# Shaping a nanobody against a Flavobacteriaceae HPt domain

A phenylalanine juts from a helix of our target, an HPt domain-containing protein from Flavobacteriaceae. Around it lie greasy side chains edged by acids and lysines. What should a nanobody offer such a surface? Every structure and outcome here is computed, so real binding may differ.

Target sequence: MGVYSIQKIDELSGGDADFALSIIQVFLEETPQDMYSLEQAIAAENHTLIYQAAHKIKPNVDLLGMVRTHQLILGIEQQGRSNGDLQQIRSDFAESKELLAKAMEQIKVDYKLD

Starting nanobody, our first running best: QVQLVETGGGLVQAGGSLRLSCAASGNSSIRIFEGWFRQAPGKQRELVAAISERGTTNYADSVKGRFTISRDNTKGSVYLQMNSLKPEDTAVYYCAAIVYDDPIGLQRYWGRGTQVTVSS

Predicted complex (target, then binder):
């Protein structure tokens, strides 16, 4: 299982390389902001904000074929919605953050981006 | 299900302007990307402009500085302002969207297209 996959992007872009690249560049630009928002929501122990932040990240990790990260973000989203276990949320967030960092670094290498 | 309908195409003289609109209808949760593509006869469909849910924009090199993509978040409509039109801009223009619908997941939708013809 790879760190990320562009299979869904290729399918959704219809094989248009410029569109695929634009999706990837937006992911790299926007994901740090989204992860920061989720981190701040968790630090505030605010389940509503946790839900909202995870909800925003969810489509992007799915789009990049990040199966484990998507599963973790789904769990965080559900725990935010249900006023769930903050310790589980913190644990899942820590793993998500590590996986996202690895994926973003690999994408930058693969696409020669800074 | 999302339906996309383009309007605003037509015949225009070189140097002129047109504004394309894309109206979206139907059930959808999150529109991740919206964009405009074009296809001239005998050519492959190509990206013209894209806009993310947060407003990050990308343009094909051939249209930078002349075309502007924008979105009205209140209506959920996407626009393409095309200025300084050239005969090589002649094509069918398609609106497209990538949508995330719980629990279905990621879906792509295309409009039916609108003809833009730029006469010299």

Numbering runs sequentially along each chain, not by an antibody scheme. All mutations are in the binder.

## 1. Phe33Tyr/Arg108Gln

Is this mutant predicted to strengthen or weaken binding? Neither, so the start stays. In CDR1, Tyr33 trades contact with target Phe19 for a hydrogen bond to the backbone of target Ile23. In CDR3, Gln108 keeps arginine's bond to the target's Leu12 backbone but loses the one to Glu11. The changes may offset each other.

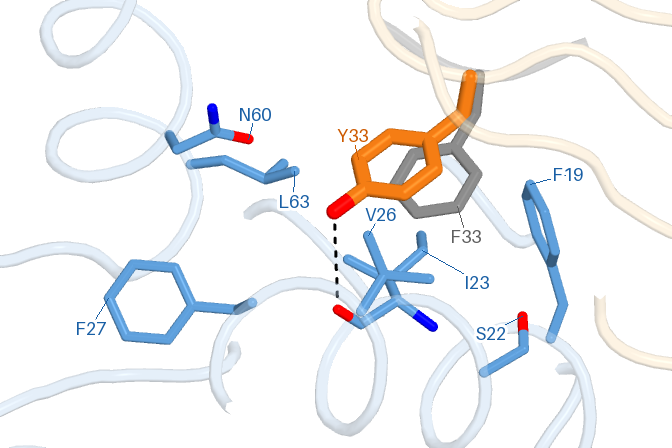
Phe33Tyr beside target Phe19, Ile23 and Val26, with the old side chain gray, the new one orange and target residues blue. Throughout, dashed lines are the polar contacts of just the one model drawn; a bond that most other predictions lack is treated as absent in the text.

## 2. Ser52Thr/Thr56Val/Tyr100Trp

Do these mutations damage predicted binding? They do, and we drop them. In CDR2, Thr52 still hydrogen-bonds to target Glu30, but Val56 has no hydroxyl to do so. CDR3's Trp100 keeps tyrosine's packing without its bond to target His70. Lost polar partners may explain the decline.

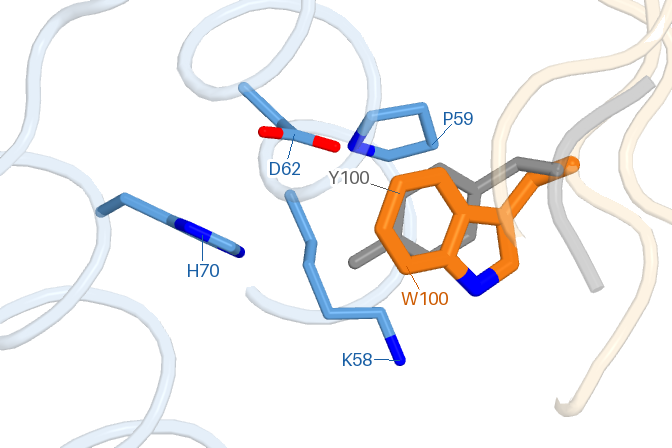
Tyr100Trp among target Lys58, Pro59, Asp62 and His70.

## 3. Ile32Leu/Arg54Gly/Leu106Phe

Are these tolerated without loss of predicted affinity? Yes, it even improves, giving a new running best. CDR1's Leu32 stays on target Pro59. Gly54 in CDR2 gives up a salt bridge to target Asp34 but removes a positive charge near target Lys56. CDR3's Phe106 keeps leucine's contacts and also reaches target Lys8 and Pro59. The broader ring plausibly helps, though we cannot apportion credit.

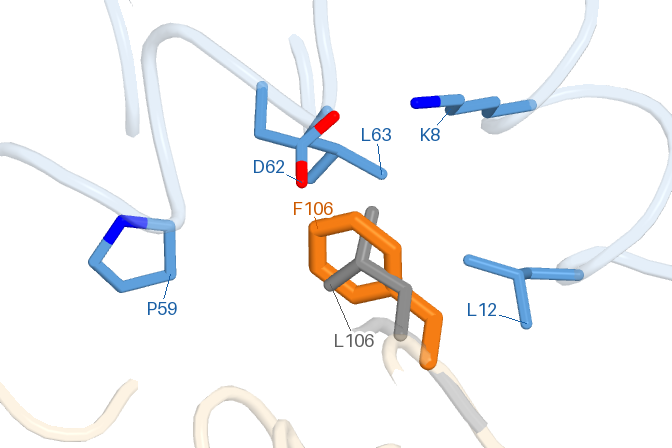
Leu106Phe among target Lys8, Leu12, Pro59, Asp62 and Leu63.

## 4. Leu32Met/Glu53Asp/Phe106Asp

Should we expect stronger or weaker binding? Weaker, so the mutant is discarded. Met32 reaches beyond target Pro59 to Asn60 and Leu63, and CDR2's Asp53 turns a contact with target Lys56 into a salt bridge. But Asp106 abandons target Leu12 and Pro59 and brings negative charge near target Asp62, which probably outweighs those additions.

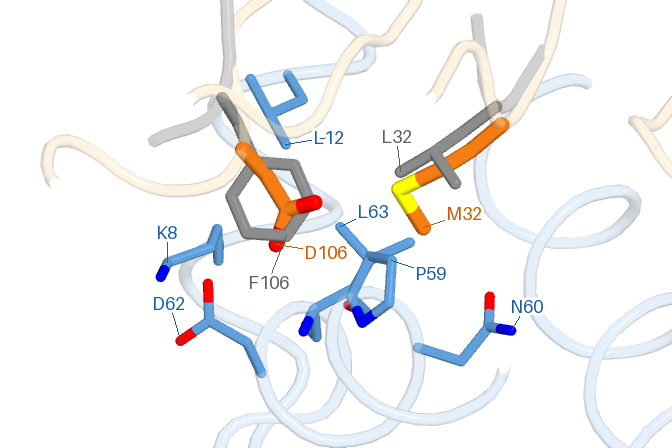
Phe106Asp and Leu32Met near target Leu12, Pro59, Asp62 and Leu63.

## 5. Leu32Val/Arg108Lys

Does modelled binding suffer here? No, it holds steady, and the running best stands. Val32 still meets target Pro59. Lys108 keeps the hydrogen bond to the target's Leu12 backbone, though it no longer lies against that residue. Both swaps largely preserve the chemistry.

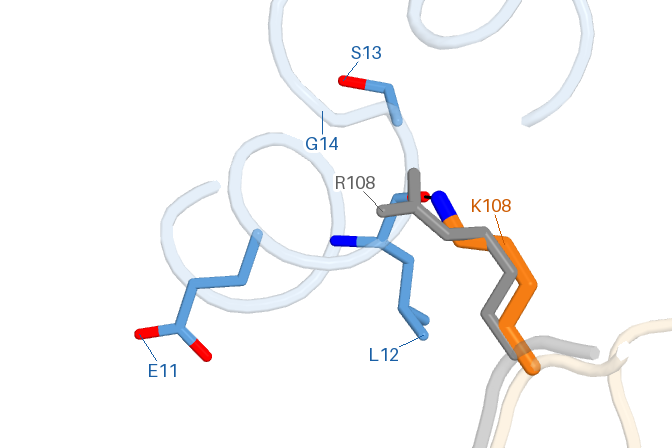
Arg108Lys beside target Glu11 and Leu12.

## 6. Asn58Ser/Phe106Asp

Can the design take this pair without losing predicted affinity? No, so we leave it behind. The shorter Ser58 in CDR2 only grazes target Ser22. Asp106 forms hydrogen bonds, but again replaces broad ring contact with a charge beside target Asp62. Its presence in both declining mutants casts suspicion on it without isolating it.

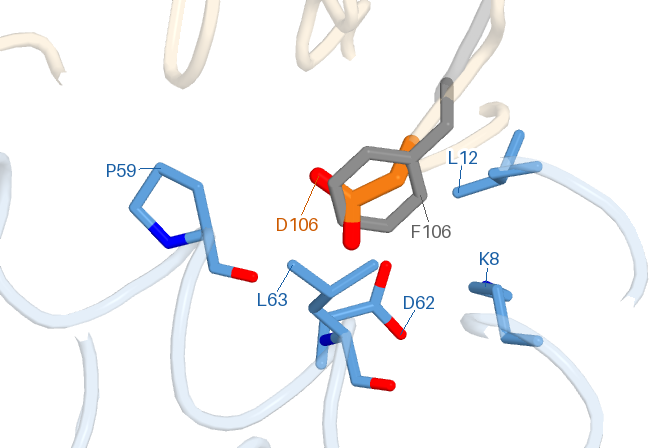
Phe106Asp near target Leu12, Asp62 and Leu63.

## 7. Gly55Arg/Asn58Leu

Which way does predicted binding move? It weakens, and neither mutation is kept. CDR2's Arg55, like the glycine, hardly reaches target Glu30, while Leu58 adds target Val26 to its Ser22 contact. These local contacts don't explain the decline, although elsewhere framework Leu47 loses its backbone bond to target Asp16.

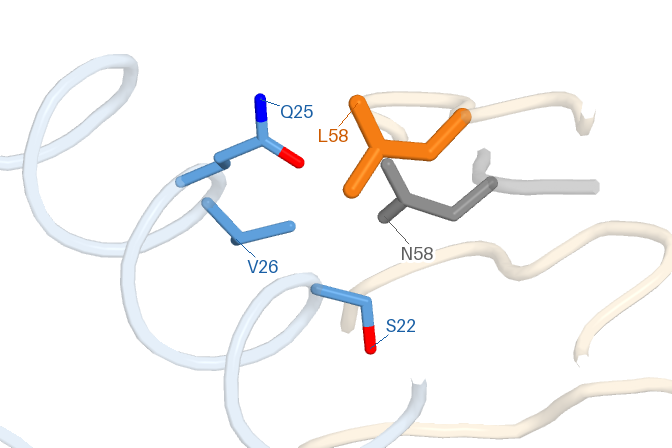
Asn58Leu beside target Ser22, Gln25 and Val26.

## 8. Ala50Asp/Thr56Ser/Ile98Val

Is any harm to binding predicted? No, it is about level, so the running best remains. Asp50 stays against target Phe19 and adds a hydrogen bond to target Ser22. Ser56 keeps a hydroxyl, bonding to target Glu29 as well as Glu30. CDR3's Val98 still touches target Leu12 and Phe19. Extra hydrogen bonds need not pay, perhaps because water already satisfies those groups.

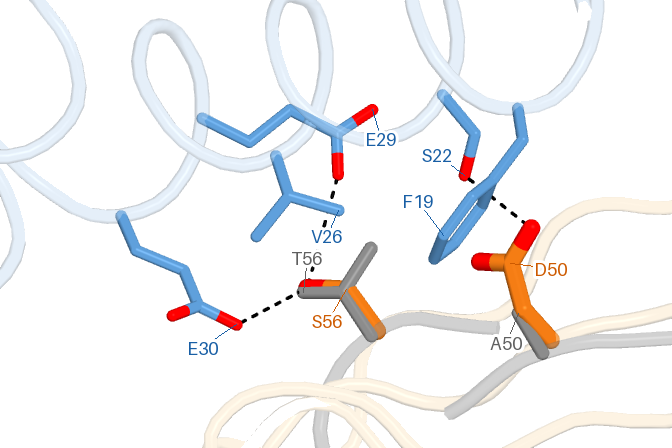
Thr56Ser and Ala50Asp facing target Phe19, Ser22, Glu29 and Glu30.

## 9. Glu53Tyr/Arg108Met

Does expected affinity survive these mutations? Yes, it rises, and both are carried forward. Tyr53 lies against target Lys56, as glutamate did. Met108 surrenders arginine's hydrogen bond to the target's Leu12 backbone but touches both Leu12 and Phe19. A flexible, greasy chain seems suited to that hydrophobic pair, though tyrosine may contribute too.

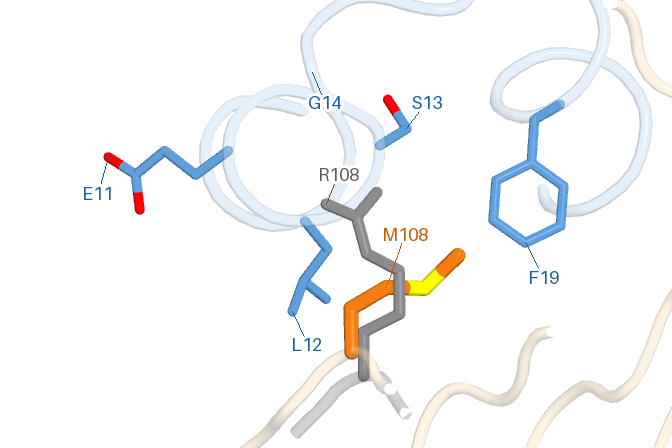
Arg108Met near target Leu12 and Phe19.

## 10. Phe33Asn/Gly54Leu

Is binding predicted to tighten or loosen? It loosens greatly, and we discard the mutant. Leu54 makes more contact with target Glu30 than glycine did. But where Phe33 covered target Ile23 and Val26, the small, polar Asn33 only skims the helix. Uncovering that greasy patch is the likelier cause.

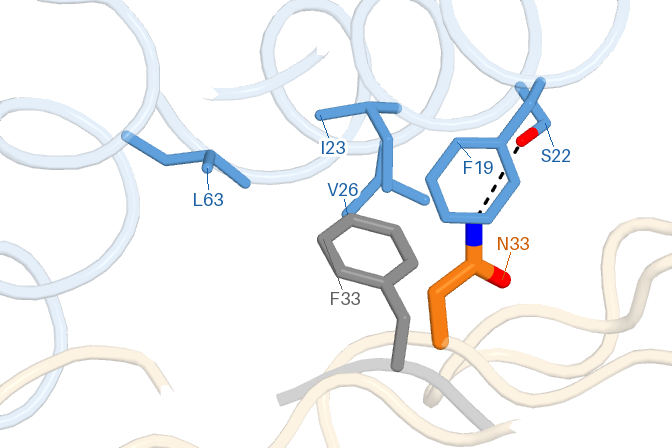
Phe33Asn facing target Phe19, Ile23 and Val26.

## 11. Ile30Val/Leu32Phe

Does this CDR1 pair hurt modelled binding? It does, so the running best is unchanged. Ile30 only brushed target His55, and valine makes no lasting contact. Phe32 spreads from target Pro59 to Asn60 and Leu63, while binder Phe106 loses target Lys8. The ring may crowd its neighbours, but the contacts don't settle the cause.

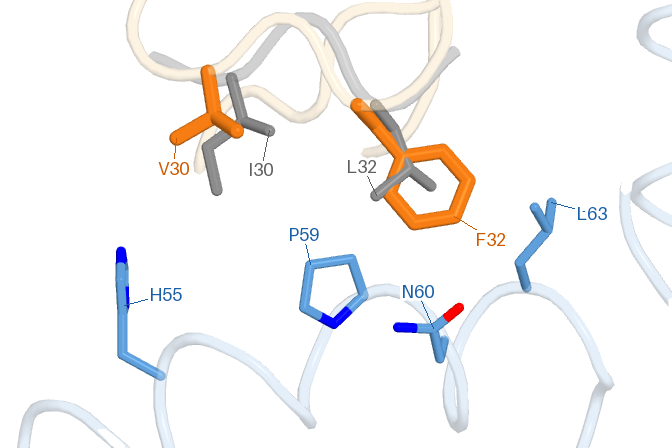
Leu32Phe and Ile30Val near target His55, Pro59, Asn60 and Leu63.

## 12. Asn58Lys

Is lysine accepted here at no cost in predicted affinity? Yes, affinity improves, and this becomes the running best. Asparagine touched only target Ser22. Lysine stretches across target Ser22, Gln25 and Val26 and ends in a salt bridge with target Glu29. This lone mutation earns the credit, probably by combining reach with a positive tip, which serine and leucine lack.

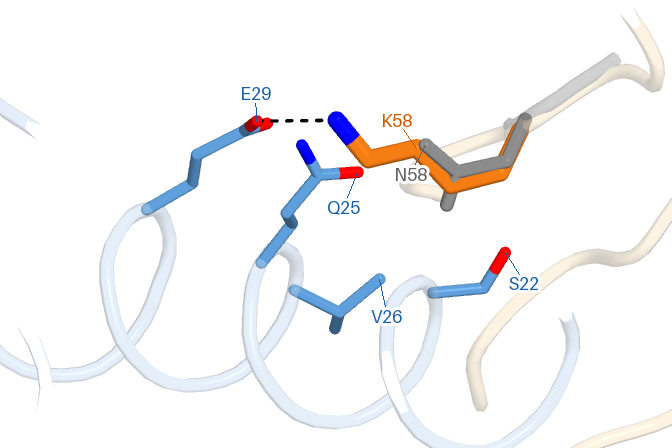
Asn58Lys along target Ser22, Gln25, Val26 and Glu29.

## 13. Phe33Val

Would we predict a stronger or a weaker complex? A weaker one, so phenylalanine stays. Valine touches target Phe19 but loses the ring's hold on target Ile23 and Val26. Being hydrophobic is apparently not enough, and this position also needs size.

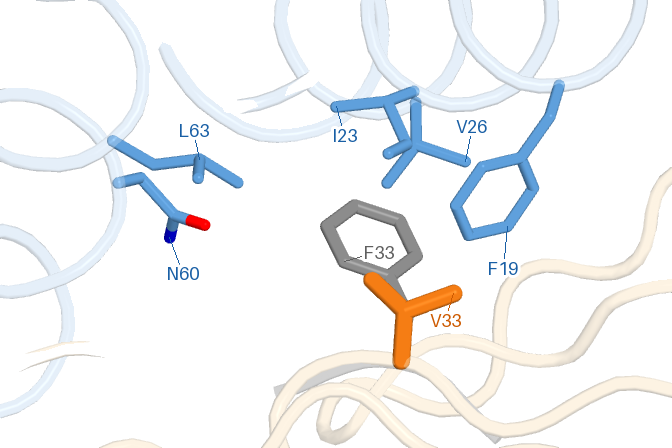
Phe33Val facing target Phe19, Ile23 and Val26.

## 14. Ser52Asn

Does this small change impair predicted binding? Yes, severely, and serine is retained. The hydrogen bond to target Glu30 disappears and the whole nanobody shifts, leaving Asn52 loosely near target Asp16, Asp18 and Phe19. Perhaps the longer amide cannot fit where a compact hydroxyl did.

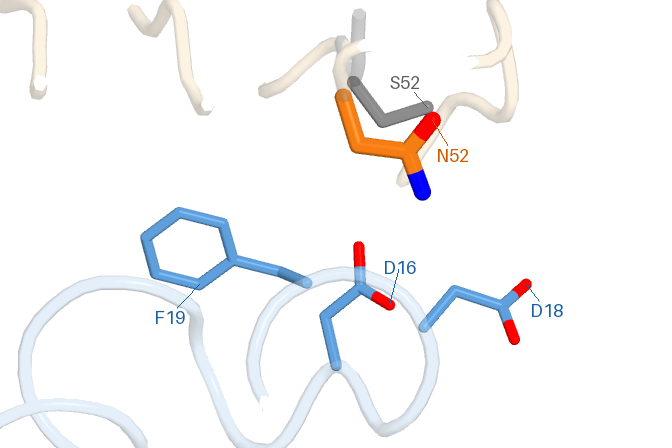
Ser52Asn near target Asp16, Asp18 and Phe19, with the old binder laid onto the new pose.

## 15. Tyr53Asp

Is aspartate tolerated with computed affinity intact? Yes, it is about unchanged, and we stay with tyrosine. The ring rested against target Lys56, whereas aspartate scarcely reaches it despite the opposite charge. This position seems to matter little, hinting that Met108 drove the gain in mutant 9.

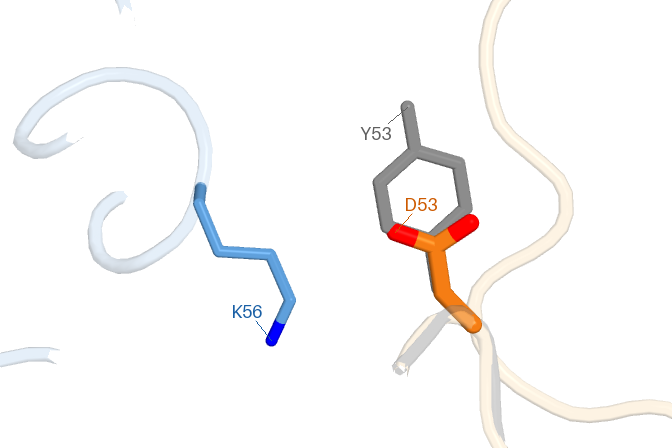
Tyr53Asp beside target Lys56.

## 16. Phe33Lys/Tyr100Val

Should predicted binding rise or fall? It falls sharply, and the mutant is dropped. Lys33 keeps target Ile23 and hydrogen-bonds to target Asn60, but loses Val26 and puts charge on a greasy patch. Val100 gives up tyrosine's contact with target Lys58 and its bond to Asp62, and only grazes Pro59. Either lost ring could be costly.

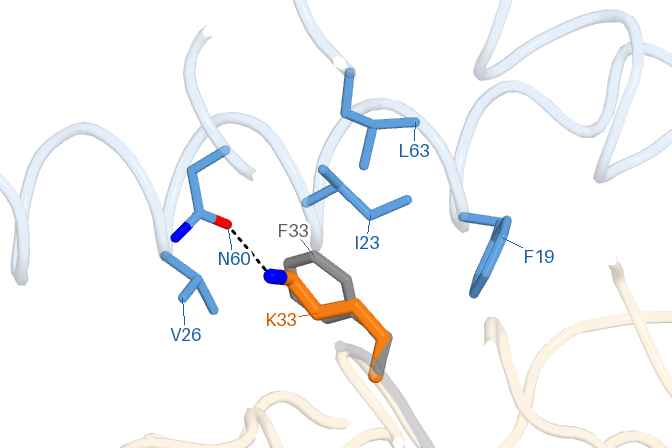
Phe33Lys near target Ile23, Val26 and Asn60.

## The best design overall

Mutant 12 is the best, carrying Ile32Leu/Glu53Tyr/Arg54Gly/Asn58Lys/Leu106Phe/Arg108Met. It is predicted to bind far better than the start, with a confidently modelled interface.

Final sequence: QVQLVETGGGLVQAGGSLRLSCAASGNSSIRLFEGWFRQAPGKQRELVAAISYGGTTKYADSVKGRFTISRDNTKGSVYLQMNSLKPEDTAVYYCAAIVYDDPIGFQMYWGRGTQVTVSS

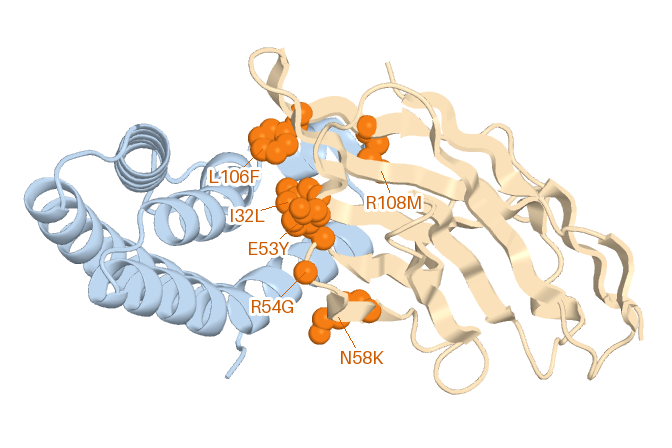
The whole final complex, with the target pale blue, the binder pale orange and side chains that differ from the start as orange spheres.

## What does this target want?

The predictions favor hydrophobic cover for the target's greasy surface. That means an aromatic ring at binder position 33 over target Ile23 and Val26, and phenylalanine at 106 across target Leu12, Pro59 and Leu63. Binder Ile98 and Met108, with framework Phe37 and Leu47, gather around target Phe19, while a modest aliphatic chain at 32 suits target Pro59.

At the polar edges, they favor small hydroxyls at binder 52 and 56 for target Glu30, and lysine at binder 58 for target Glu29. Binder Tyr100 bonds to target Asp62, and binder Asp102 pairs with target Lys58. Position 53 appears permissive.

They disfavor shrinking the ring at 33 and placing asparagine at 52. Less certainly, since other mutations came along, they warn against an acid at 106, a bulky residue at 32 and losing the tyrosine at 100.